An antibody Fv against a Campylobacterales DUF2018 family protein

Target sequence: MSELQYLPLLNVEYFKAFNNTENIEIQNAVKISLMMVKGFREILDELNFDEEKLRTLQFNLDDNYEVVEEIFKTMNESEIKKNLDDLLTQMVKLEMEIGDLILEHRHAS

Starting Fv: VH: QVQLVQSGAEVKKPGASVKVSCKASGYTSRSLFYSWVRQAPGQGLEWMGWILASGALKNYAQKLQGRVTMTTDTSTSTAYMELRSLRSDDTAVYYCARAKRLYYLEDQLWGRGTLVTVSS VL: DIQMTQSPSSVSASVGDRVTITCRASQGGYAWVAWYQQKPGKAPKLLIYADDTLQSGVPSRFSGSGSGTDFTLTISSLQPEDFATYYCQQDSKGTFTFGGGTKVEIK

Folding the sequences together gives this model.
Amino acid sequence: MSELQYLPLLNVEYFKAFNNTENIEIQNAVKISLMMVKGFREILDELNFDEEKLRTLQFNLDDNYEVVEEIFKTMNESEIKKNLDDLLTQMVKLEMEIGDLILEHRHAS
Amino acid sequence: QVQLVQSGAEVKKPGASVKVSCKASGYTSRSLFYSWVRQAPGQGLEWMGWILASGALKNYAQKLQGRVTMTTDTSTSTAYMELRSLRSDDTAVYYCARAKRLYYLEDQLWGRGTLVTVSS
Amino acid sequence: DIQMTQSPSSVSASVGDRVTITCRASQGGYAWVAWYQQKPGKAPKLLIYADDTLQSGVPSRFSGSGSGTDFTLTISSLQPEDFATYYCQQDSKGTFTFGGGTKVEIK
Repeated sequence: MSELQYLPLLNVEYFKAFNNTENIEIQNAVKISLMMVKGFREILDELNFDEEKLRTLQFNLDDNYEVVEEIFKTMNESEIKKNLDDLLTQMVKLEMEIGDLILEHRHAS
Repeated sequence: QVQLVQSGAEVKKPGASVKVSCKASGYTSRSLFYSWVRQAPGQGLEWMGWILASGALKNYAQKLQGRVTMTTDTSTSTAYMELRSLRSDDTAVYYCARAKRLYYLEDQLWGRGTLVTVSS
Repeated sequence: DIQMTQSPSSVSASVGDRVTITCRASQGGYAWVAWYQQKPGKAPKLLIYADDTLQSGVPSRFSGSGSGTDFTLTISSLQPEDFATYYCQQDSKGTFTFGGGTKVEIK
């Protein structure tokens, strides 16, 4: 099985980079993103592969991406905006990795 | 209704470059993937690469690495593919396609193609 | 990049026939396959993605199957509108490769 390349990047230490923002909407969007990463890790830790939970997570990532993107669009250029742009990119990478896992599991069965 | 509108046909000499555009006429998002596929006359389909609409992620076919550049302009909802150092065997119809995900091809759209002719 | 060997290169068939097209990838592992139909002068049309998922609006007579390195598109009962060229496409971690194509012709 391939090693999940983006899972270590999306951890609690990564999200601490946003702790100093005063913008409550950004803080909330980051917390939701962190919950989704934790949810992904919990699904991976289960004894049995659960494709339906992974698909549900993909849909929730889409919804969260839209929320974060709307916040991003309203921001002036700043270091926080660059960090949020990176978060948006990491959400796409995570969604791609979930897809890879589902298809790899289907191929092994 | 969303459509992908590609730039018009081009005739080029060997050694030149070509840049083909692909504009979405409706819904767009930074999370959509644009793919470029070409087809030489009487030949099969050849994948060239993809780019995320935000511009942040891209991947090119190994054969074309170093000659191809894909870019996007989010303000105009347009994807671009530039192929440099053209040769006669680059003569083809160049298609753009767009999808929400690379592996779930929901709402996949295709442009009508752009003929690029490379002749001496 | 992964090579896809598609066979046969052409097949002559009659309306109502069962048609089977195969693709073999040069490497296995984390690949999945899409199938496209193309008629002359037109852009390709997606039929099946993620190995076996029918695109919306595609008739159920089309099915995909396979695993590892071997993948199959089946048309259970060929219809007049199915005479076209078919391509498989493999995706391996964001790197894509098309098969050489299979032309389905009227017998």

The prefixes H: and L: mark the antibody's heavy and light chains, each numbered sequentially, and residues without a prefix belong to the target. All structures are computed, and each outcome rests on a model's rating of the interface, unconfirmed by experiment.

The site is helical. It includes acidic residues (D62, E66, E69, D85, E95), a largely nonpolar patch (T89, V92, M96) and a stretch running from G99 to H107. In the starting design, CDR-H1 and CDR-H3 bring basic side chains to the acids, H:F33 and CDR-H2 cover the patch, and the light chain lies against L103, E104 and H107. Each mutant is built on the working design, the best so far, and compared with it.

Mutant 1 is H:F33Y/H:R101K/L:A31L. H:F33 in CDR-H1 packs against V92 and M96, H:R101 in CDR-H3 forms salt bridges with D62 and E95, and the backbone of L:A31 in CDR-L1 hydrogen-bonds to H107. The modelled interface deteriorates sharply. The model cannot place this antibody reliably, so there are no new contacts to read. A hydroxyl on the nonpolar patch, a shorter cation or extra bulk near H107 could each be responsible.

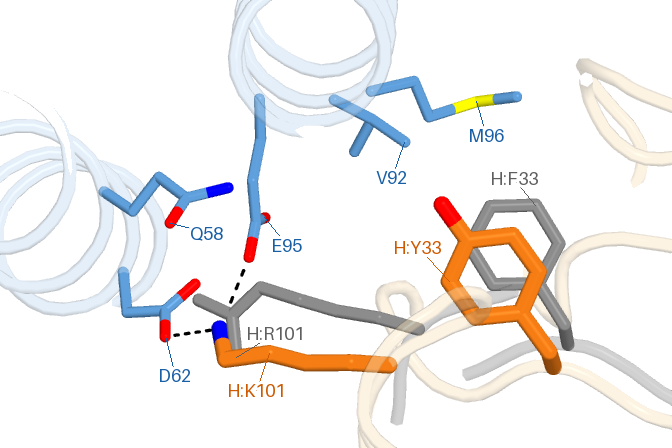
H:R101K and H:F33Y near Q58, D62, V92, E95 and M96, with old side chains in gray, new ones in orange and target residues in blue. Here and below, any dashes link polar atoms that lie close in one sampled model; the text follows the consensus of the predictions, so the two can differ.

Mutant 2 is H:R30K/H:K100S/L:Y30V. H:R30 in CDR-H1 pairs with D85, lies against E69 and F72, and hydrogen-bonds to E69 through its backbone. H:K100 in CDR-H3 pairs with D62, and L:Y30 in CDR-L1 rests on E104. Predicted binding is much weaker, again with no trustworthy pose. Removing a positive charge opposite an acidic surface may contribute, but the three substitutions cannot be separated.

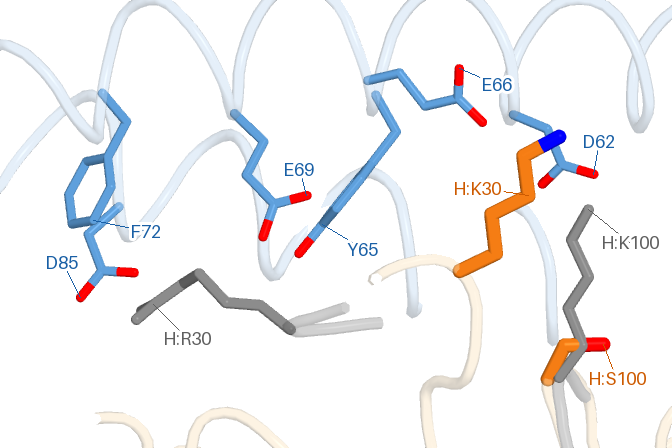
H:R30K and H:K100S, laid onto the earlier design's pose, with D62, Y65, E66, E69, F72 and D85.

Mutant 3 makes H:R30K alone, at the arginine that spans E69, F72 and D85. It is inferior by the score. Lysine keeps the backbone bond and the packing but loses the D85 salt bridge, and H:R101 stops packing on E95. Arginine's longer reach and broader charged group probably make it easier to pack and pair at once.

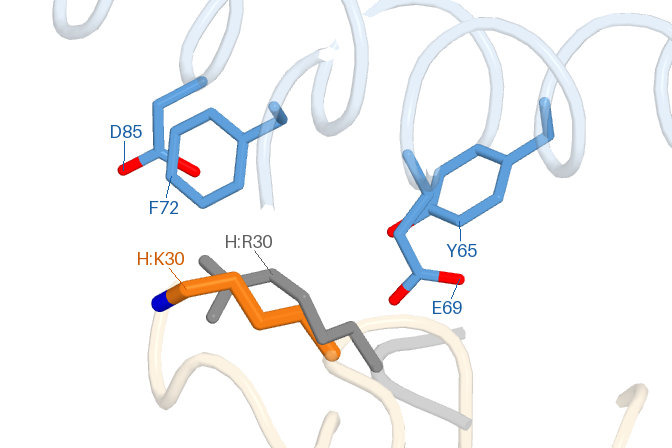
H:R30K beside Y65, E69, F72 and D85.

Mutant 4 is H:S29L/H:A56L/H:Y104D. H:S29 in CDR-H1 hydrogen-bonds to E69, H:A56 in CDR-H2 touches T89, and H:Y104 in CDR-H3 both packs against and hydrogen-bonds to R55. The combination is predicted to be damaging. H:L29 lies against E66 instead and H:L56 still meets T89, while H:D104 holds no stable contact despite a charge that might suit R55. The lost hydrogen bonds and ring packing plausibly share the cost.

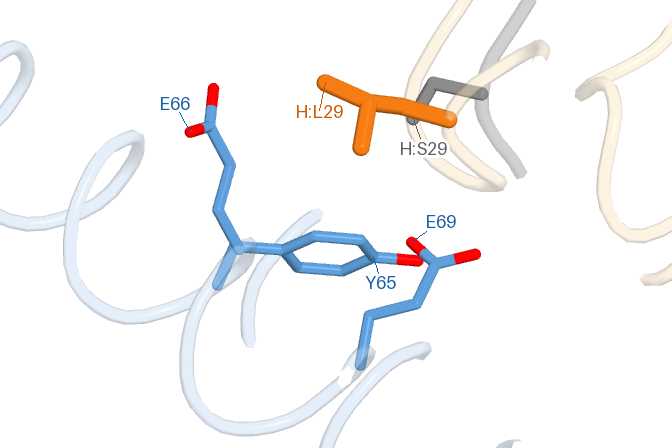
H:S29L with Y65, E66 and E69.

Mutant 5, H:L102P, replaces a CDR-H3 leucine that only grazes M96. Predicted binding is essentially unchanged, and the working design stays. Proline grazes M96 too, while H:Y103 loses its packing on G99 and H:Y104 its packing on R55. The leucine side chain seems to contribute little.

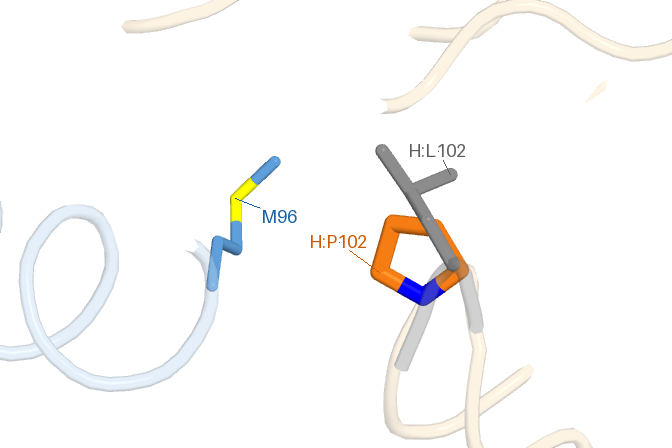
H:L102P next to M96.

Mutant 6 is H:S31R/H:L102P/L:G28P. H:S31 in CDR-H1 rests on Y65, H:L102 brushes M96, and L:G28 in CDR-L1 has no persistent contact. The modelled interface improves, and all three substitutions enter the working design. H:R31 keeps the Y65 packing, adds a backbone hydrogen bond to it, and forms salt bridges with D62 and E95. Neither proline gains a contact. A long cation reaching both acids is the likeliest explanation, although it is not tested alone and the prolines may help by stiffening their loops.

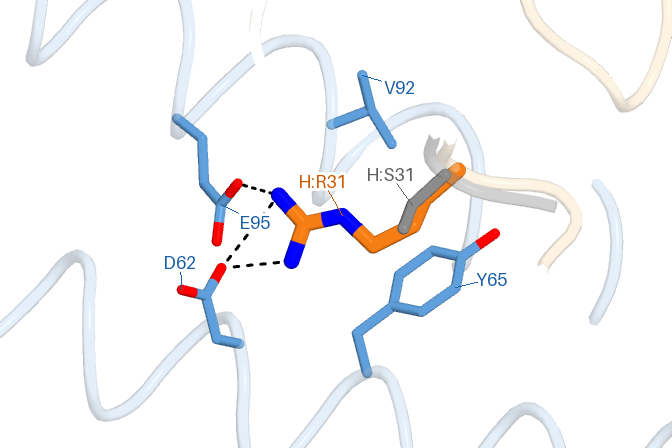
H:S31R among D62, Y65, V92 and E95.

Mutant 7, H:L57D, alters the CDR-H2 leucine lying against T89 and K93. It is far inferior by the score. The aspartate makes only glancing contact with K93 and forms no salt bridge. The leucine probably uses the hydrocarbon stem of that lysine, so a nearby positive residue need not call for an acid.

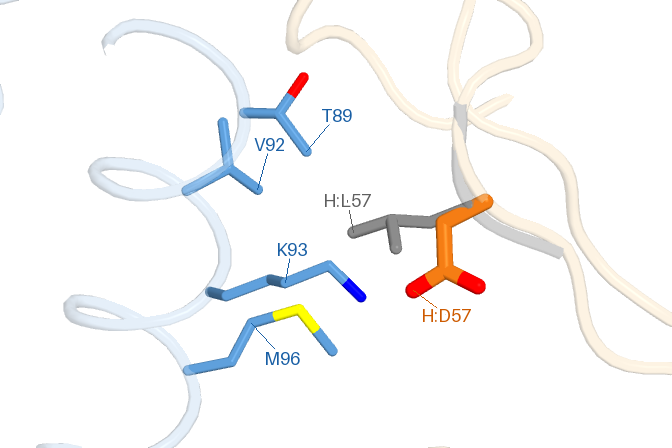
H:L57D with T89, V92, K93 and M96.

Mutant 8, L:D51T, changes the CDR-L2 aspartate that hydrogen-bonds to H107. The substitution is predicted to be tolerated, with no gain, and is not kept. Threonine has no lasting contact with the target, which suggests that this bond at the edge of the site is worth little.

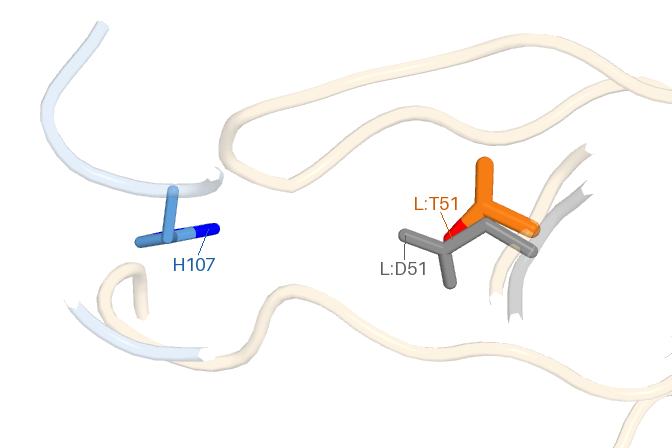
L:D51T near H107.

Mutant 9 is H:Y103L/L:Y30T/L:K93D. H:Y103 in CDR-H3 packs on M96 and G99 and hydrogen-bonds to the backbone of E95 and M96. L:Y30 rests on E104, with which L:K93 in CDR-L3 forms a salt bridge. Predicted binding is weaker. L:T30 still touches E104, but H:L103 and L:D93 disengage, and packing is lost between H:K100 and D62 and between L:W32 and R106. Both the missing tyrosine in CDR-H3 and the charge reversal near E104 are plausible causes.

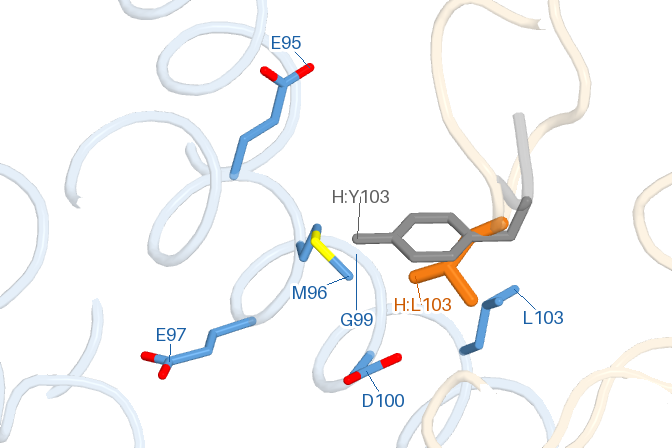
H:Y103L with E95, M96, E97, G99, D100 and L103.

Mutant 10, L:T53K, changes a CDR-L2 threonine with no regular target contact. It is superior by the score and becomes the working design. The lysine sits near R55, a like charge, so its own contacts do not explain the gain. L:D51 acquires a salt bridge with R106 and L:A31 loses its bond to H107, so the benefit may be indirect.

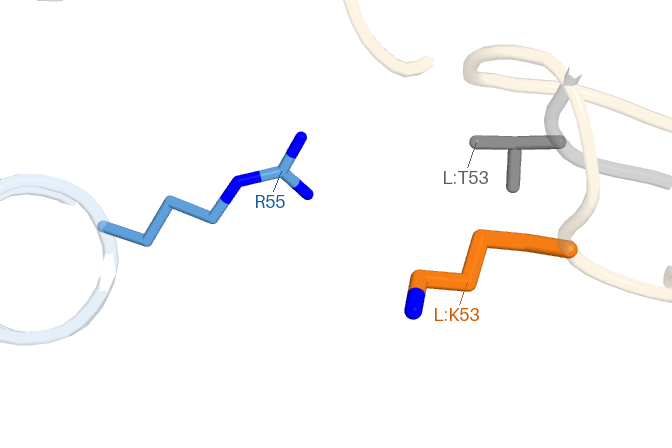
L:T53K near R55.

Mutant 11 tries H:R30K in this newer background, where the arginine still engages E69, F72 and D85. The modelled interface deteriorates. This time lysine keeps the D85 salt bridge and the backbone bond but gives up the packing on E69 and F72. H:L57 also stops packing on V92, and H:K100 on D62. Together with mutant 3, this suggests that lysine can do either of arginine's jobs here but struggles to do both.

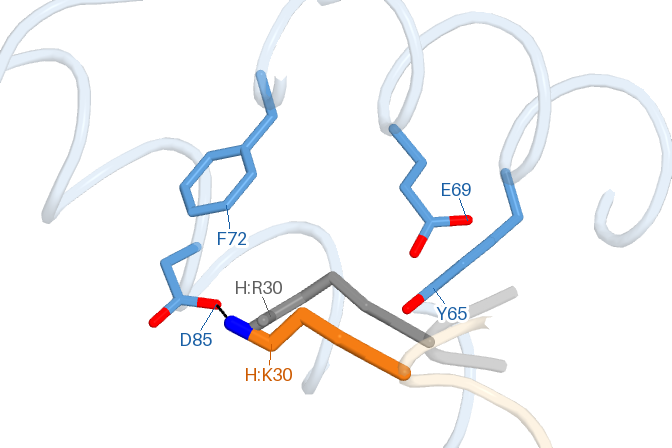
H:R30K shown against Y65, E69, F72 and D85.

Mutant 12, H:L52Y, enlarges a CDR-H2 leucine that lightly touches V92. The substitution is predicted to be highly damaging. Tyrosine nevertheless packs on V92 and hydrogen-bonds to Y65. Elsewhere L:A31 regains its bond to H107, while L:Y30 stops packing on H107 and H:K100 on D62. The local contacts do not account for the loss, though the larger ring may disturb how the Fv sits.

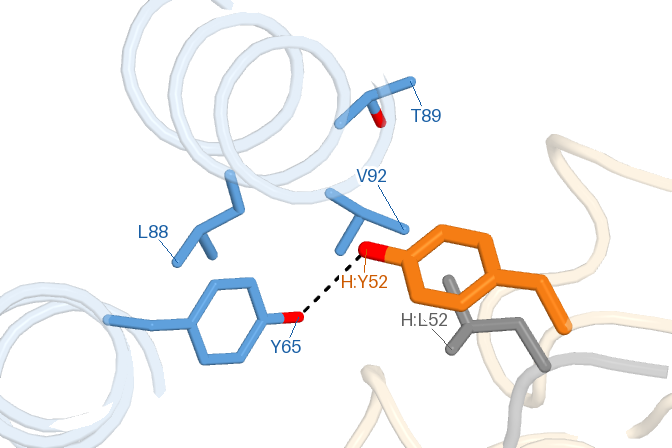
H:L52Y with Y65, L88, T89 and V92.

Mutant 13, H:L32D, replaces a CDR-H1 leucine that makes no sustained contact with the target. Predicted binding falls steeply. The aspartate makes none either. H:Y27 gains hydrogen bonds to E70 and K73, but CDR-H3 loses the packing of H:K100 on D62 and H:R101 on F59, along with the bond from H:Y103 to D100. The leucine may support the loops from within, a role poorly suited to a charged residue.

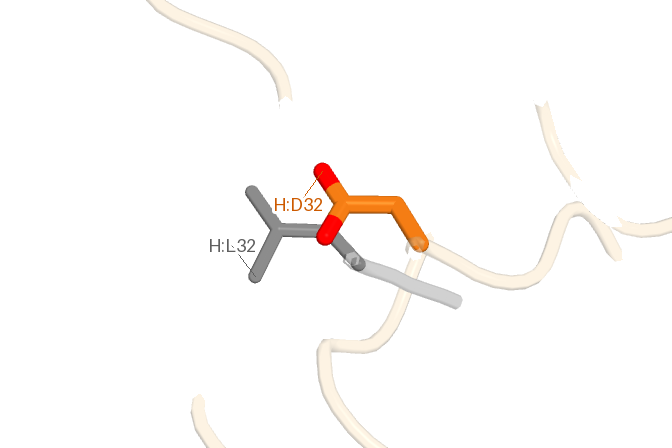
H:L32D, with no target residue close enough to be drawn.

Mutant 14, H:Y104F, removes the hydroxyl from a tyrosine that now hydrogen-bonds to Q58. The result is inferior by the score. Phenylalanine packs on R55 without that bond. The L:D51 salt bridge to R106 also goes, as does the packing of H:K100 on D62 and H:R101 on E95. The hydroxyl probably helps hold CDR-H3 in position.

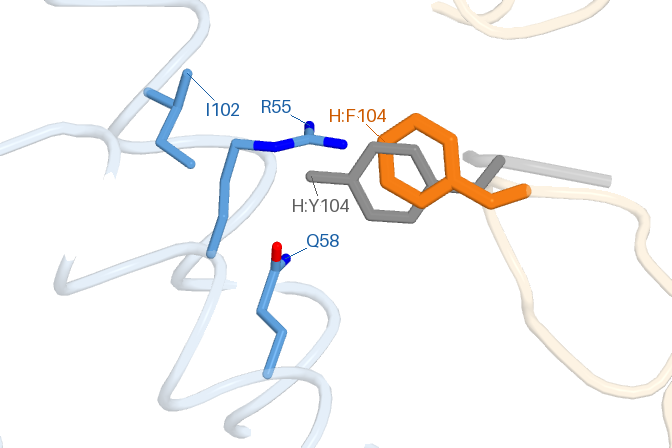
H:Y104F with R55, Q58 and I102.

Mutant 15 is L:P28G/L:Y30K/L:D91Y. L:P28 rests on H107, L:Y30 on E104 and H107, and L:D91 in CDR-L3 just reaches L103. The modelled interface rates about the same, and none of the three is adopted. L:G28 loses contact, L:K30 skims L103, and L:Y91 skims M96 and D100. H:Y103 trades its bond to D100 for bonds to Q58 and the E95 backbone. The CDR-L1 packing appears dispensable, unless gains and losses cancel.

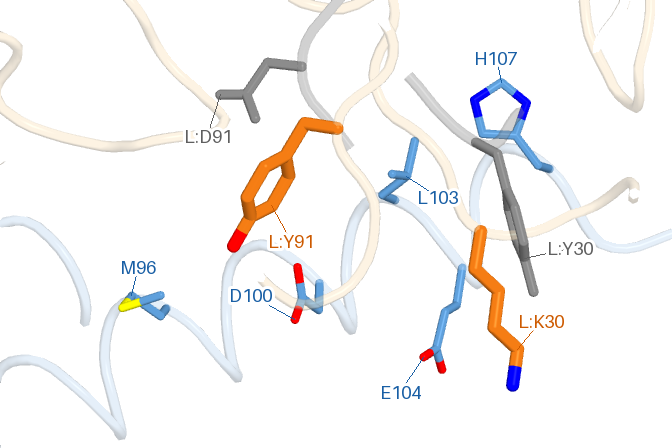
L:Y30K and L:D91Y with M96, D100, L103, E104 and H107.

Mutant 16, H:R101Y, replaces the arginine that pairs with D62 and E95 and packs on F59 and E95. Predicted binding weakens. Tyrosine packs on E95 and hydrogen-bonds to it, but the salt bridges and the F59 contact are gone. So are the contacts of H:Y103 with D100, L:W32 with I102 and L:D51 with R106. A neutral ring is probably a poor replacement for a cation between these acids.

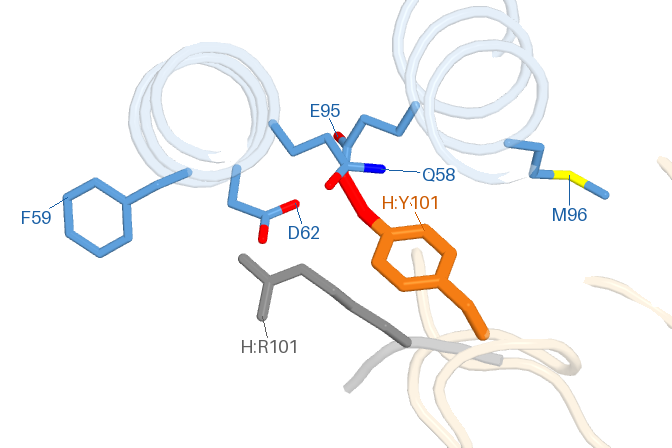
H:R101Y among Q58, F59, D62, E95 and M96.

Mutant 17, L:D91N, neutralizes the aspartate in marginal contact with L103. It is predicted to be advantageous and joins the working design. Asparagine touches L103 just as lightly, but L:W32 gains a hydrogen bond to the G99 backbone, the L:K93 backbone gains one to D100, and H:P102 packs on E95. Packing by H:K100 on D62, H:R101 on E95 and L:Y30 on H107 is lost. Shedding a negative charge near D100 without adding bulk may let the neighboring residues settle closer.

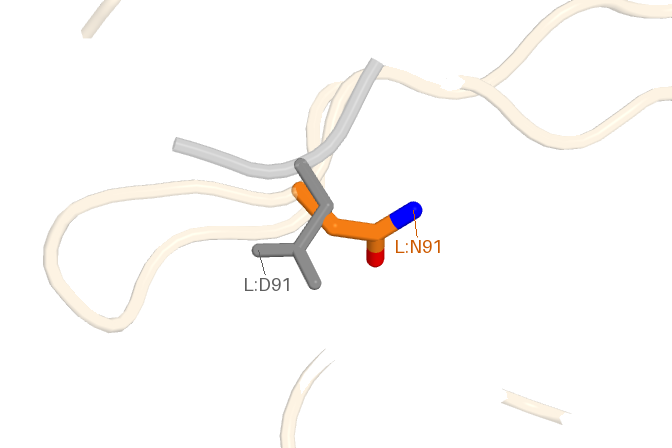
L:D91N, with no target residue near enough to appear.

Mutant 18 is H:R31S/H:P102L/L:G29K. H:R31 engages D62, E95 and Y65, H:P102 packs on E95 and M96, and L:G29 in CDR-L1 brushes L103 and H107. The modelled interface deteriorates greatly, and the pose shifts. H:S31 keeps only the Y65 packing, H:L102 grazes M96, and L:K29 has no stable partner. H:R30, H:K100 and H:R101 gain some packing, but H:Y104 leaves Q58 and L:P28 leaves H107. The result fits an important role for the H:R31 salt bridges, though the other two substitutions may contribute.

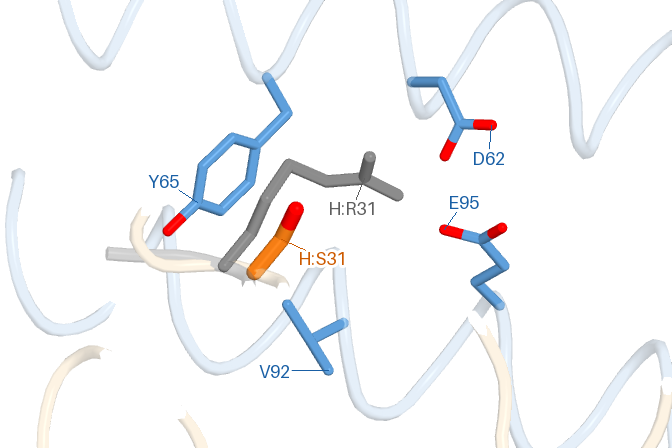
H:R31S with D62, Y65, V92 and E95.

The best design overall is mutant 17, which carries H:S31R/H:L102P/L:G28P/L:T53K/L:D91N. It is far superior to the start by the score, and its interface is modelled with confidence.

Final Fv: VH: QVQLVQSGAEVKKPGASVKVSCKASGYTSRRLFYSWVRQAPGQGLEWMGWILASGALKNYAQKLQGRVTMTTDTSTSTAYMELRSLRSDDTAVYYCARAKRPYYLEDQLWGRGTLVTVSS VL: DIQMTQSPSSVSASVGDRVTITCRASQPGYAWVAWYQQKPGKAPKLLIYADDKLQSGVPSRFSGSGSGTDFTLTISSLQPEDFATYYCQQNSKGTFTFGGGTKVEIK

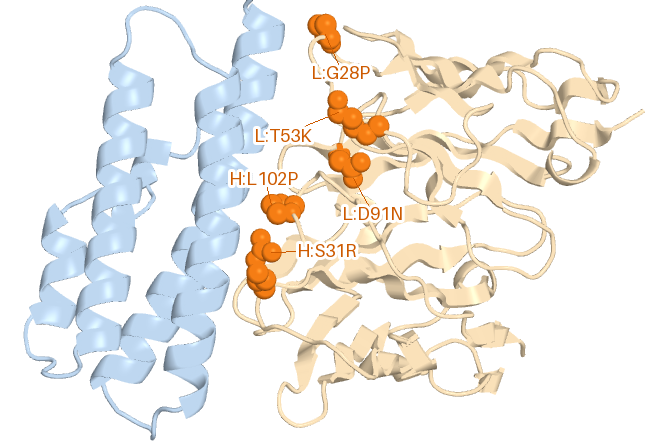
The final complex, with the target in pale blue, the binder in pale orange and side chains that differ from the start as orange spheres.

The predictions favor long positive side chains against this target's acids: arginine at H:30 for D85 and F72, at H:101 for D62 and F59, and probably at H:31 for D62 and E95. H:K100 adds a salt bridge to E66 in the final model. Over T89, V92 and M96 they favor nonpolar cover, supplied by H:F33, H:W50, H:L52, H:A56 and H:L57. Tyrosine suits H:104, which hydrogen-bonds to Q58, and probably H:103, which meets M96, G99 and D100. On the light chain, L:W32 covers I102, L103 and R106 but is never varied. Asparagine is preferred at L:91 and, for unclear reasons, lysine at L:53, while the contacts with H107 appear negotiable.

The predictions argue against aspartate at H:57 or H:32, tyrosine at H:52 or H:101, and even the conservative changes to lysine at H:30 and phenylalanine at H:104.